User: What is the starting design, and how does it sit? The target is 8-oxo-dGTP diphosphatase from Alphaproteobacteria, possibly just one domain: MLITEADTSPPVPSDGCWNAPEPPPGAGRPIVLVAAAALVDADGRVLLTRRPEGKTMAGLWEFPGGKVGDGETPEEALVRELEEELGIDTRRSCLAPIGFASHAYADFHLLMPLYVCRTWQGTPHAREGQELAWVRPARLGDYAMPPADAPLVPLLRDLL
The binder is this 90-residue minibinder: MKIQIFKSSIRYDGDDFIFEIVYLIKDGPAPGPGIVIDFEKNEITVFGKKFSLDDGVIKTQQVSDKYEVTETFRVKDDILKMRLELKKIK

Computed backbone of the complex, before any changes:
């Protein structure tokens, strides 16, 4: 695992040059920025979506969201993606950041800010062929998730 | 057993941003966004990666052709501070 560089700093060498820490593993690997939401309904359940067959990571449950495009913020991307995927309308001000996922896949490194959202207009429904499940936080661990999403389950179980 | 978010914020400078979250972590292991603390072993697990708390501050960097990303974690006085800084490389 990557170890902190700040706590391993060597003494200043006699020539006055500071030795920089080694670059992190995976230098040059593409970084993919995704924004995701834990949508929480009035009963305290969290929405998970399951990709249809034939898609990458099909059969796994994930938090709704998508890639952050050029020229948009993570919140703007999330508002757009929630409408596209689920047909709901929310605002950036209704998205509360609660953490982020950071996971190195074989071909890319995923960074995924996670927001809680409790307020939207419309009823979430599958617009892209996905399955939907409203899941109590205590039961989130029963759902198979991508490696990036799975570590967020203990956070949500404890926050919600 | 529930953690509390004491503060969260995100700041932007063009395409760059800094995402910060401060958690109050009291009384035993405090899960955060994928964070588990084992005070008996003086260890913290962040996003599935295990580190020693003896380092005081945990910092990781990733660089690609599009982004430079710095993740910083600090546990002190029952407070976990997490910081994600993303800079777009032009």
């Amino acid at each position: 695992m990557l170890i902190t560089e700040a706590d391993t700093s060597p003494p200043v060498p006699s020539d006055g040059c500071w030795n920089a820490p080694e670059p992190p593993p995976g230098a040059g690997r593409p970084i993919v920025l995704v924004a995701a939401a834990a949508l929480v309904d009035a009963d305290g359940r969290v929405l998970l979506t399951r990709r249809p067959e034939g898609k990458t990571m099909a059969g796994l449950w994930e938090f709704p969201g998508g890639k952050v495009g050029d020229g948009e913020t993570p919140e703007e991307a999330l508002v757009r993606e929630l409408e596209e995927e689920l047909g709901i309308d929310t605002r950036r001000s209704c998205l509360a950041p609660i953490g982020f996922a950071s996971h190195a896949y074989a071909d890319f490194h995923l960074l995924m800010p996670l927001y809680v959202c409790r307020t939207w207009q419309g009823t979430p429904h599958a617009r892209e062929g996905q399955e939907l499940a409203w899941v109590r936080p205590a039961r989130l661990g029963d759902y198979a998730m991508p490696p990036a999403d799975a570590p967020l389950v203990p956070l949500l179980r404890d926050l919600l | 057993m529930k953690i509390q978010i004491f503060k969260s914020s995100i700041r932007y400078d063009g395409d760059d941003f800094i995402f910060e979250i401060v958690y109050l972590i009291k009384d035993g292991p405090a899960p955060g966004p994928g964070i588990v603390i084992d005070f008996e072993k003086n260890e913290i697990t962040v996003f599935g990666k295990k580190f020693s708390l003896d380092d005081g501050v945990i910092k990781t960097q990733q660089v690609s052709d599009k982004y430079e990303v710095t993740e910083t974690f600090r546990v002190k006085d029952d407070i976990l501070k997490m910081r994600l800084e993303l800079k777009k490389i032009k």

Model: Its strands lie across the target's strand residues Pro97 to Ser102 and reach the helices bearing Glu75 and Leu159. All structures and outcomes here are predicted by computation, not measured.

User: What about lysine in place of the binder's Tyr12, with tyrosine in place of Glu71?

Model: Tyr12 rests against the target's Thr73, Pro74 and Glu75, hydrogen-bonding to the last, while Glu71 touches Phe100 and hydrogen-bonds to Ser102. The variant ranks far lower. No reliable pose emerges, perhaps because both hydrogen bonds are disturbed.

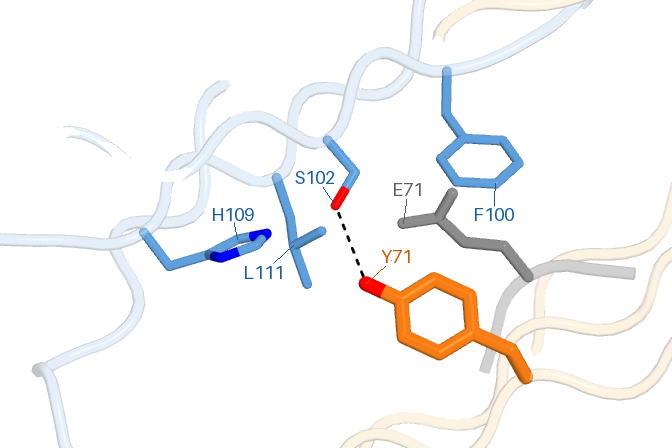
Tyrosine in place of Glu71 near Phe100, Ser102, His109 and Leu111, with the old side chain gray, the new orange and target residues blue. Dashes in these pictures mark polar contacts in a single prediction; the text follows the consensus of the predictions, so the two can differ.

User: And lysine in place of Tyr12 alone?

Model: Giving up that ring beside the target's Pro74 is predicted to be deleterious, though less so than the pair. The pose is again uncertain. Lysine could complement Glu75 but probably cannot match the ring's flat surface.

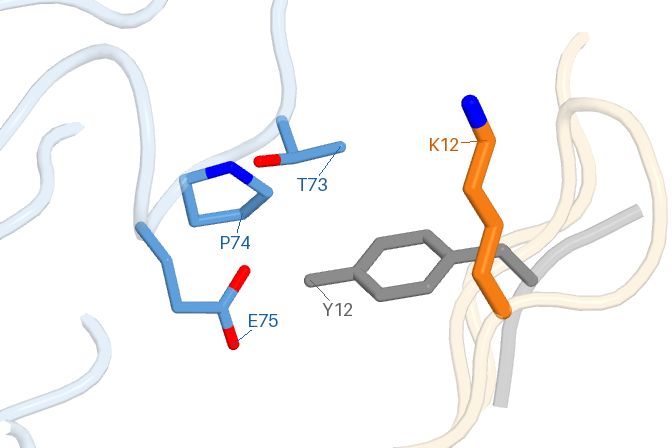
Lysine in place of Tyr12, with the target's Thr73, Pro74 and Glu75.

User: Asparagine in place of Tyr12, and proline in place of Ile21?

Model: Besides the tyrosine's contacts, this involves Ile21's with the target's Ile98 and Gly99. The variant is far inferior by the score, with no dependable pose. Proline may disrupt its strand, compounding the missing ring.

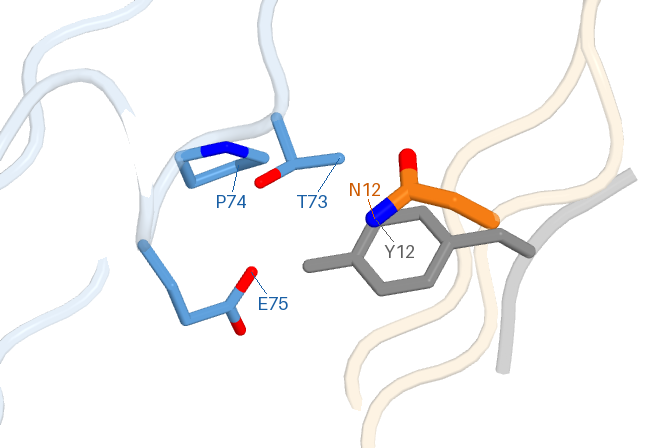
Asparagine in place of Tyr12, with the target's Thr73, Pro74 and Glu75.

User: Valine in place of Ile3?

Model: Ile3 only grazes the target's Asp158 and Leu159. The replacement is predicted to be neutral. Valine meets Asp158 in a shifted pose, so the extra carbon seems dispensable.

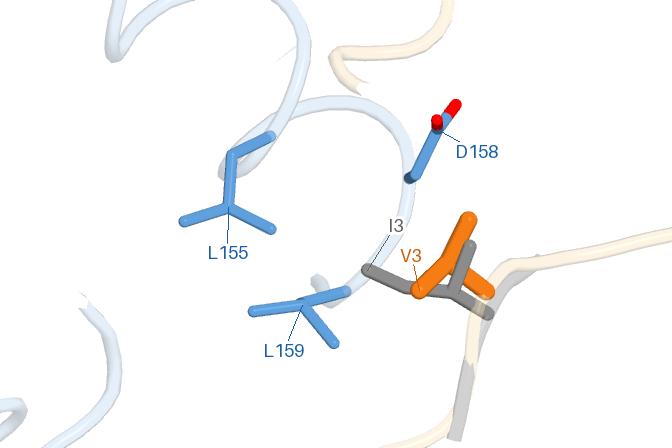
Valine in place of Ile3, with the target's Leu155, Asp158 and Leu159.

User: Glutamate in place of Tyr12, and serine in place of Asp55?

Model: Tyr12 hydrogen-bonds to the target's Glu75, while Asp55 brushes Thr4 and Asp7. This variant ranks lower. Ser55 finds no stable partner, and Glu12 touches Thr73 but sits near Glu75, where like charges probably repel.

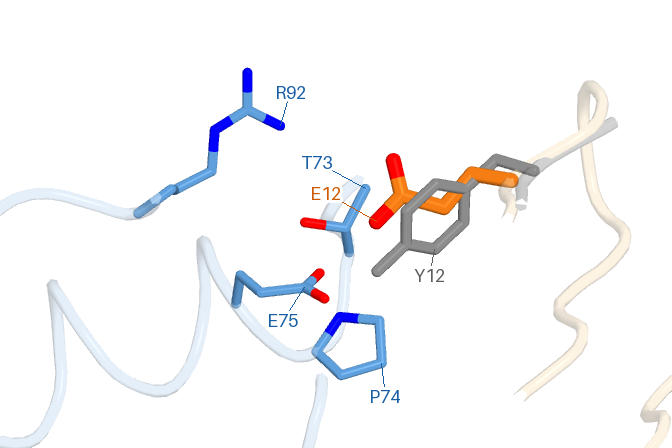
Glutamate in place of Tyr12, old binder overlaid on the new pose, with the target's Thr73, Pro74, Glu75 and Arg92.

User: Arginine in place of Lys49?

Model: Lys49 leans on the target's Met1. The rank hardly moves. Arginine hydrogen-bonds to Ser102 in an altered pose, apparently an even trade.

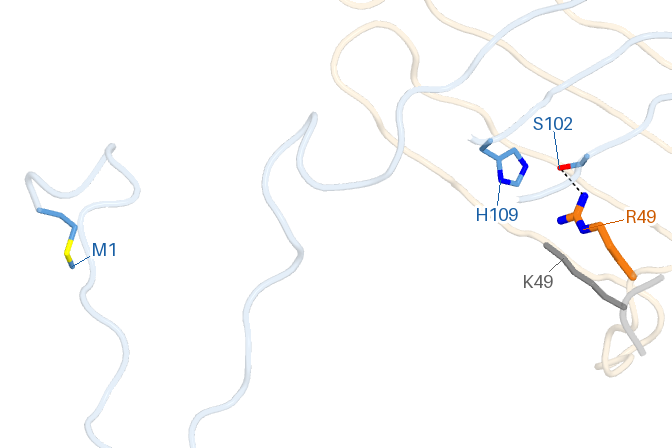
Arginine in place of Lys49, with the target's Met1, Ser102 and His109.

User: Alanine in place of Lys88?

Model: Lys88 forms a salt bridge with the target's Asp70. The prediction is neutral. Alanine makes no lasting contact, suggesting that the bridge contributes little.

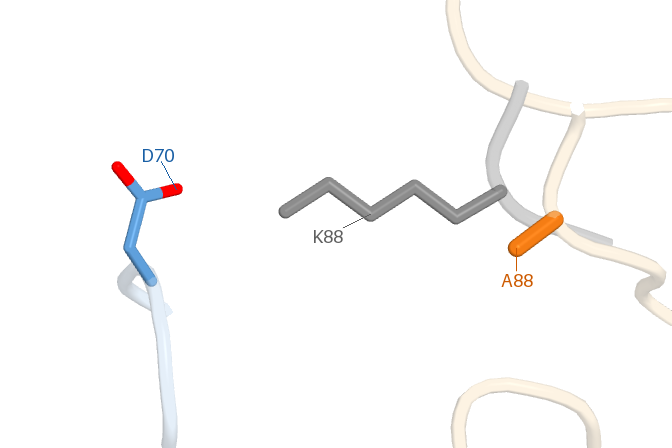
Alanine in place of Lys88, with the target's Asp70.

User: Lysine in place of the binder's Met1?

Model: Met1 just skims the target's Asp158. The replacement is predicted to be beneficial, and this becomes the working design. In a shifted pose, Lys1 lies against Leu159 and Leu160, where its charge may suit the acidic end of the target chain.

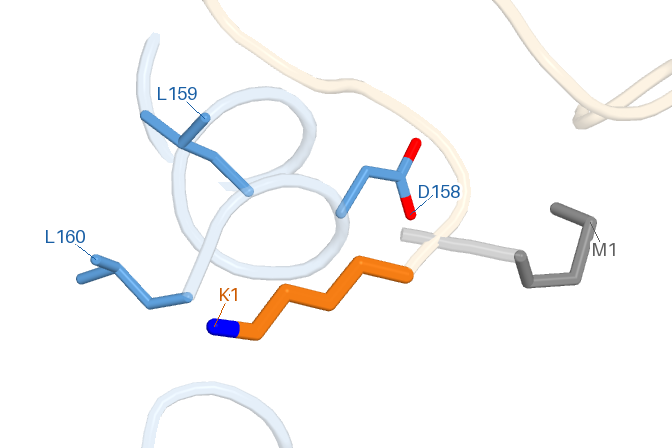
Lysine in place of Met1, old binder overlaid on the new pose, with the target's Asp158, Leu159 and Leu160.

User: Tyrosine in place of Phe51, and leucine in place of Phe73?

Model: In the working design, Phe51 touches the target's Trp18, and Phe73 its Phe100. The variant ranks about level. Neither new residue keeps a steady contact, so neither phenylalanine seems essential.

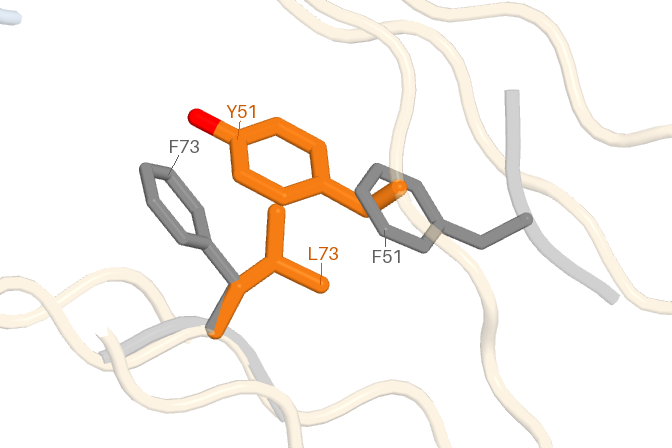
Tyrosine in place of Phe51 and leucine in place of Phe73, old binder overlaid on the new pose, with no target residue near enough to draw.

User: Leucine in place of Lys1, and isoleucine in place of Val69?

Model: Lys1 meets the target's Leu159 and Leu160, and Val69 its Ile31 and Leu111. The pair is predicted to be strongly deleterious. Ile69 keeps both partners, but Leu1 merely grazes Asp158, and the binder's Lys66 loses a salt bridge to the target's Asp70. Losing Lys1 or crowding at position 69 could be responsible.

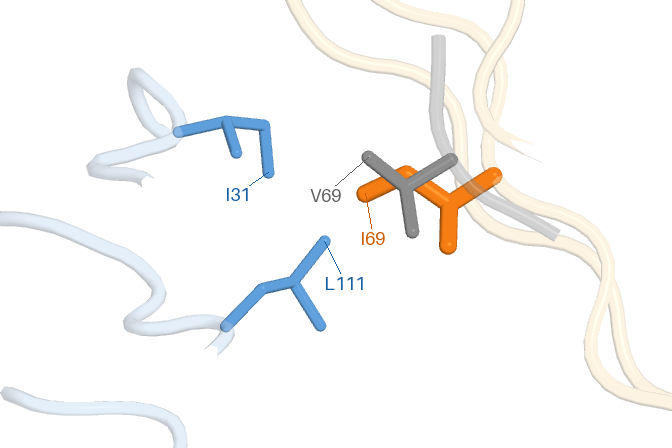
Isoleucine in place of Val69, with the target's Ile31 and Leu111.

User: Histidine in place of Met82?

Model: Met82 presses against the target's Phe100. The variant ranks much lower. Histidine still reaches Phe100, but the pose moves and the binder's Lys2 and Lys66 lose contacts. A rigid, polar ring probably fits this greasy spot less well than flexible methionine.

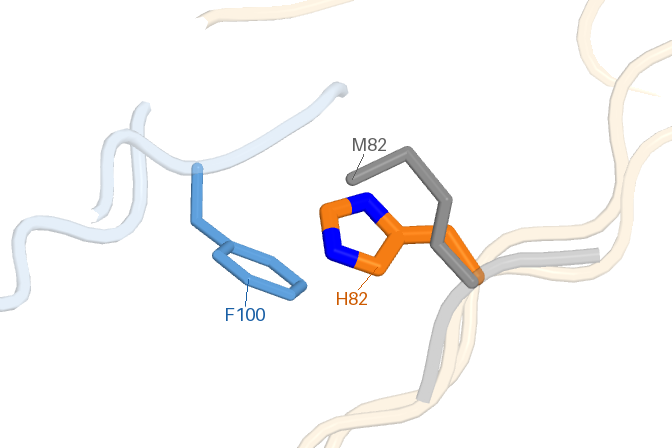
Histidine in place of Met82, old binder overlaid on the new pose, with the target's Phe100.

User: Threonine in place of Lys59, and arginine in place of Ser64?

Model: Lys59 has no regular partner, while Ser64 nestles against the target's Pro30 and Ile31. The result is markedly inferior by the score. Thr59 stays unengaged. Arg64 touches Ile31 and hydrogen-bonds to His109 but approaches the target's Arg29, so repulsion may contribute.

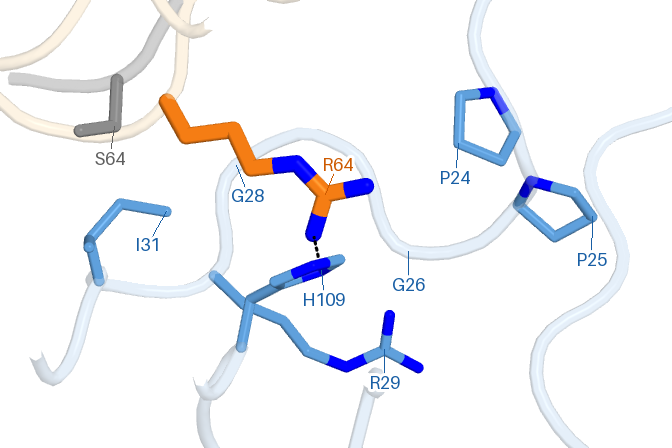
Arginine in place of Ser64, with target residues including Arg29, Ile31 and His109.

User: Valine in place of Ile21, and serine in place of Pro33?

Model: Ile21 contacts the target's Ile98 and Gly99, and Pro33 its Pro154. This variant ranks higher and becomes the working design. Val21 meets Pro97 and Ile98, while Ser33 only brushes Pro154 and Asp158. The binder's Gly32 and Gly34 gain backbone hydrogen bonds to the target's Arg157 and Asp158. A more flexible loop may help, though neither replacement is tested alone.

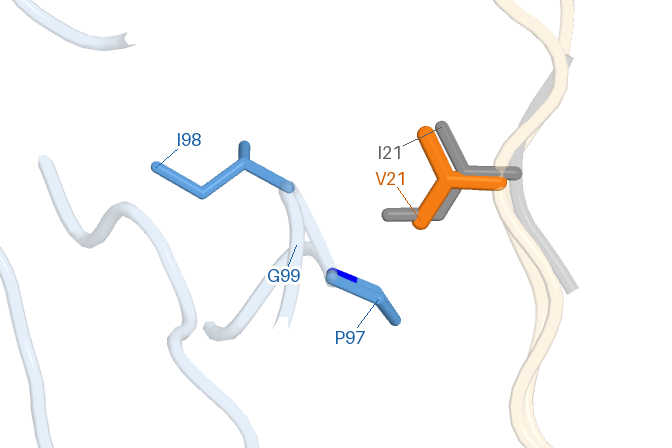
Valine in place of Ile21, with the target's Pro97, Ile98 and Gly99.

User: Glycine in place of Ser8, and phenylalanine in place of Thr60?

Model: Ser8 hydrogen-bonds to the backbone of the target's Pro97, while Thr60 has no steady partner. The pair is superior by the score and is carried forward. Gly8 makes little contact, but Phe60 lies against the target's Glu22 and Pro24. As the pose shifts, the binder's Ile10 gains the target's Pro97 and Tyr115, while the glycine loop loses its new hydrogen bonds. Added nonpolar contact may explain the gain, with credit unresolved between the replacements.

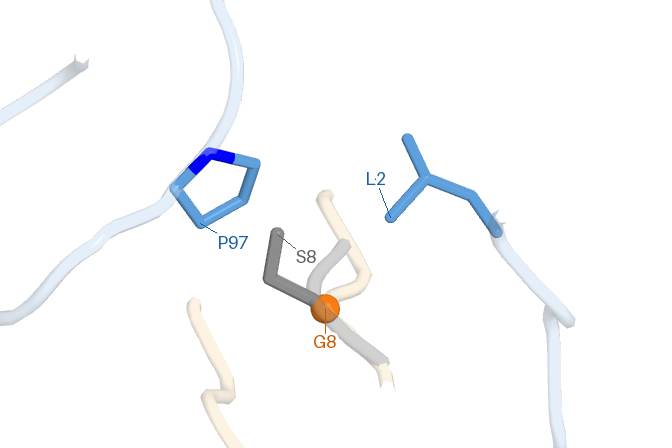
Glycine in place of Ser8, old binder overlaid on the new pose, with the target's Leu2 and Pro97.

User: Valine in place of Ile10?

Model: Ile10 spans the target's Glu75, Pro97 and Tyr115. The change is predicted to be neutral. Valine retains only Pro97, so the longer reach appears optional.

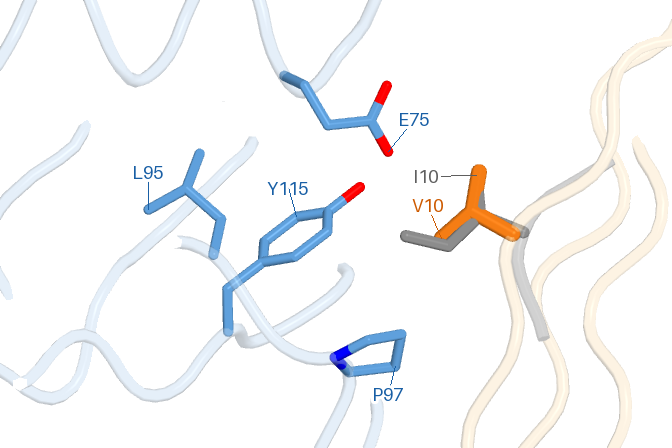
Valine in place of Ile10, with the target's Glu75, Leu95, Pro97 and Tyr115.

User: Glutamate in place of both Phe19 and Gln61?

Model: Phe19 covers the target's Pro97, Gly99, Phe100, Pro113 and Tyr115. Gln61 touches Pro21 and shares a backbone hydrogen bond with Glu22. The variant ranks lower. Glu61 preserves those contacts, whereas Glu19 keeps only Gly99 and Phe100, despite hydrogen-bonding to Gly99's backbone. Swapping a ring for a charge on this hydrophobic patch is the likelier cause.

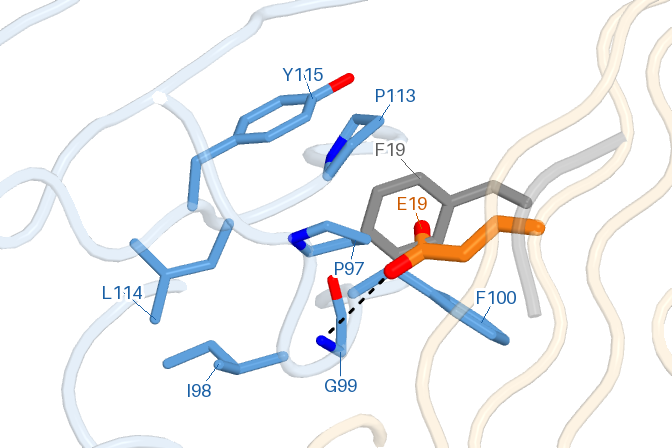
Glutamate in place of Phe19, with target residues including Pro97, Gly99, Phe100, Pro113 and Tyr115.

User: Which design ranks highest overall?

Model: The one carrying Lys1, Gly8, Val21, Ser33 and Phe60, which ranks far above the start and has a confidently predicted interface: KKIQIFKGSIRYDGDDFIFEVVYLIKDGPAPGSGIVIDFEKNEITVFGKKFSLDDGVIKFQQVSDKYEVTETFRVKDDILKMRLELKKIK

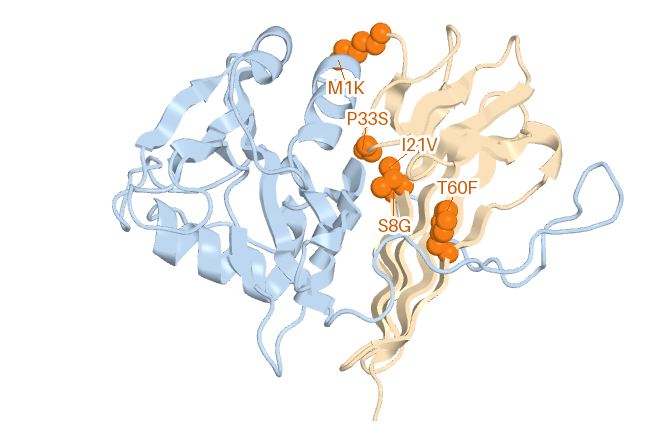
The final complex, with the target pale blue, the binder pale orange and side chains that differ from the start as orange spheres.

User: What does this target want from a binder?

Model: The predictions favor hydrophobic cover for the target's strands: an aromatic at binder position 19, methionine at 82 against Phe100, and aliphatic side chains at 10, 21 and 69. Around that core, they favor the binder's Tyr12 by the target's Pro74 and Glu75, Lys1 at the target's chain end and, more tentatively, Phe60 against its Pro24. Binder positions 3, 49, 51, 73 and 88 tolerate the replacements tried. The predictions argue against lysine at 12 and histidine at 82 and, from paired replacements only, against acids at 12 or 19, proline at 21 and arginine at 64.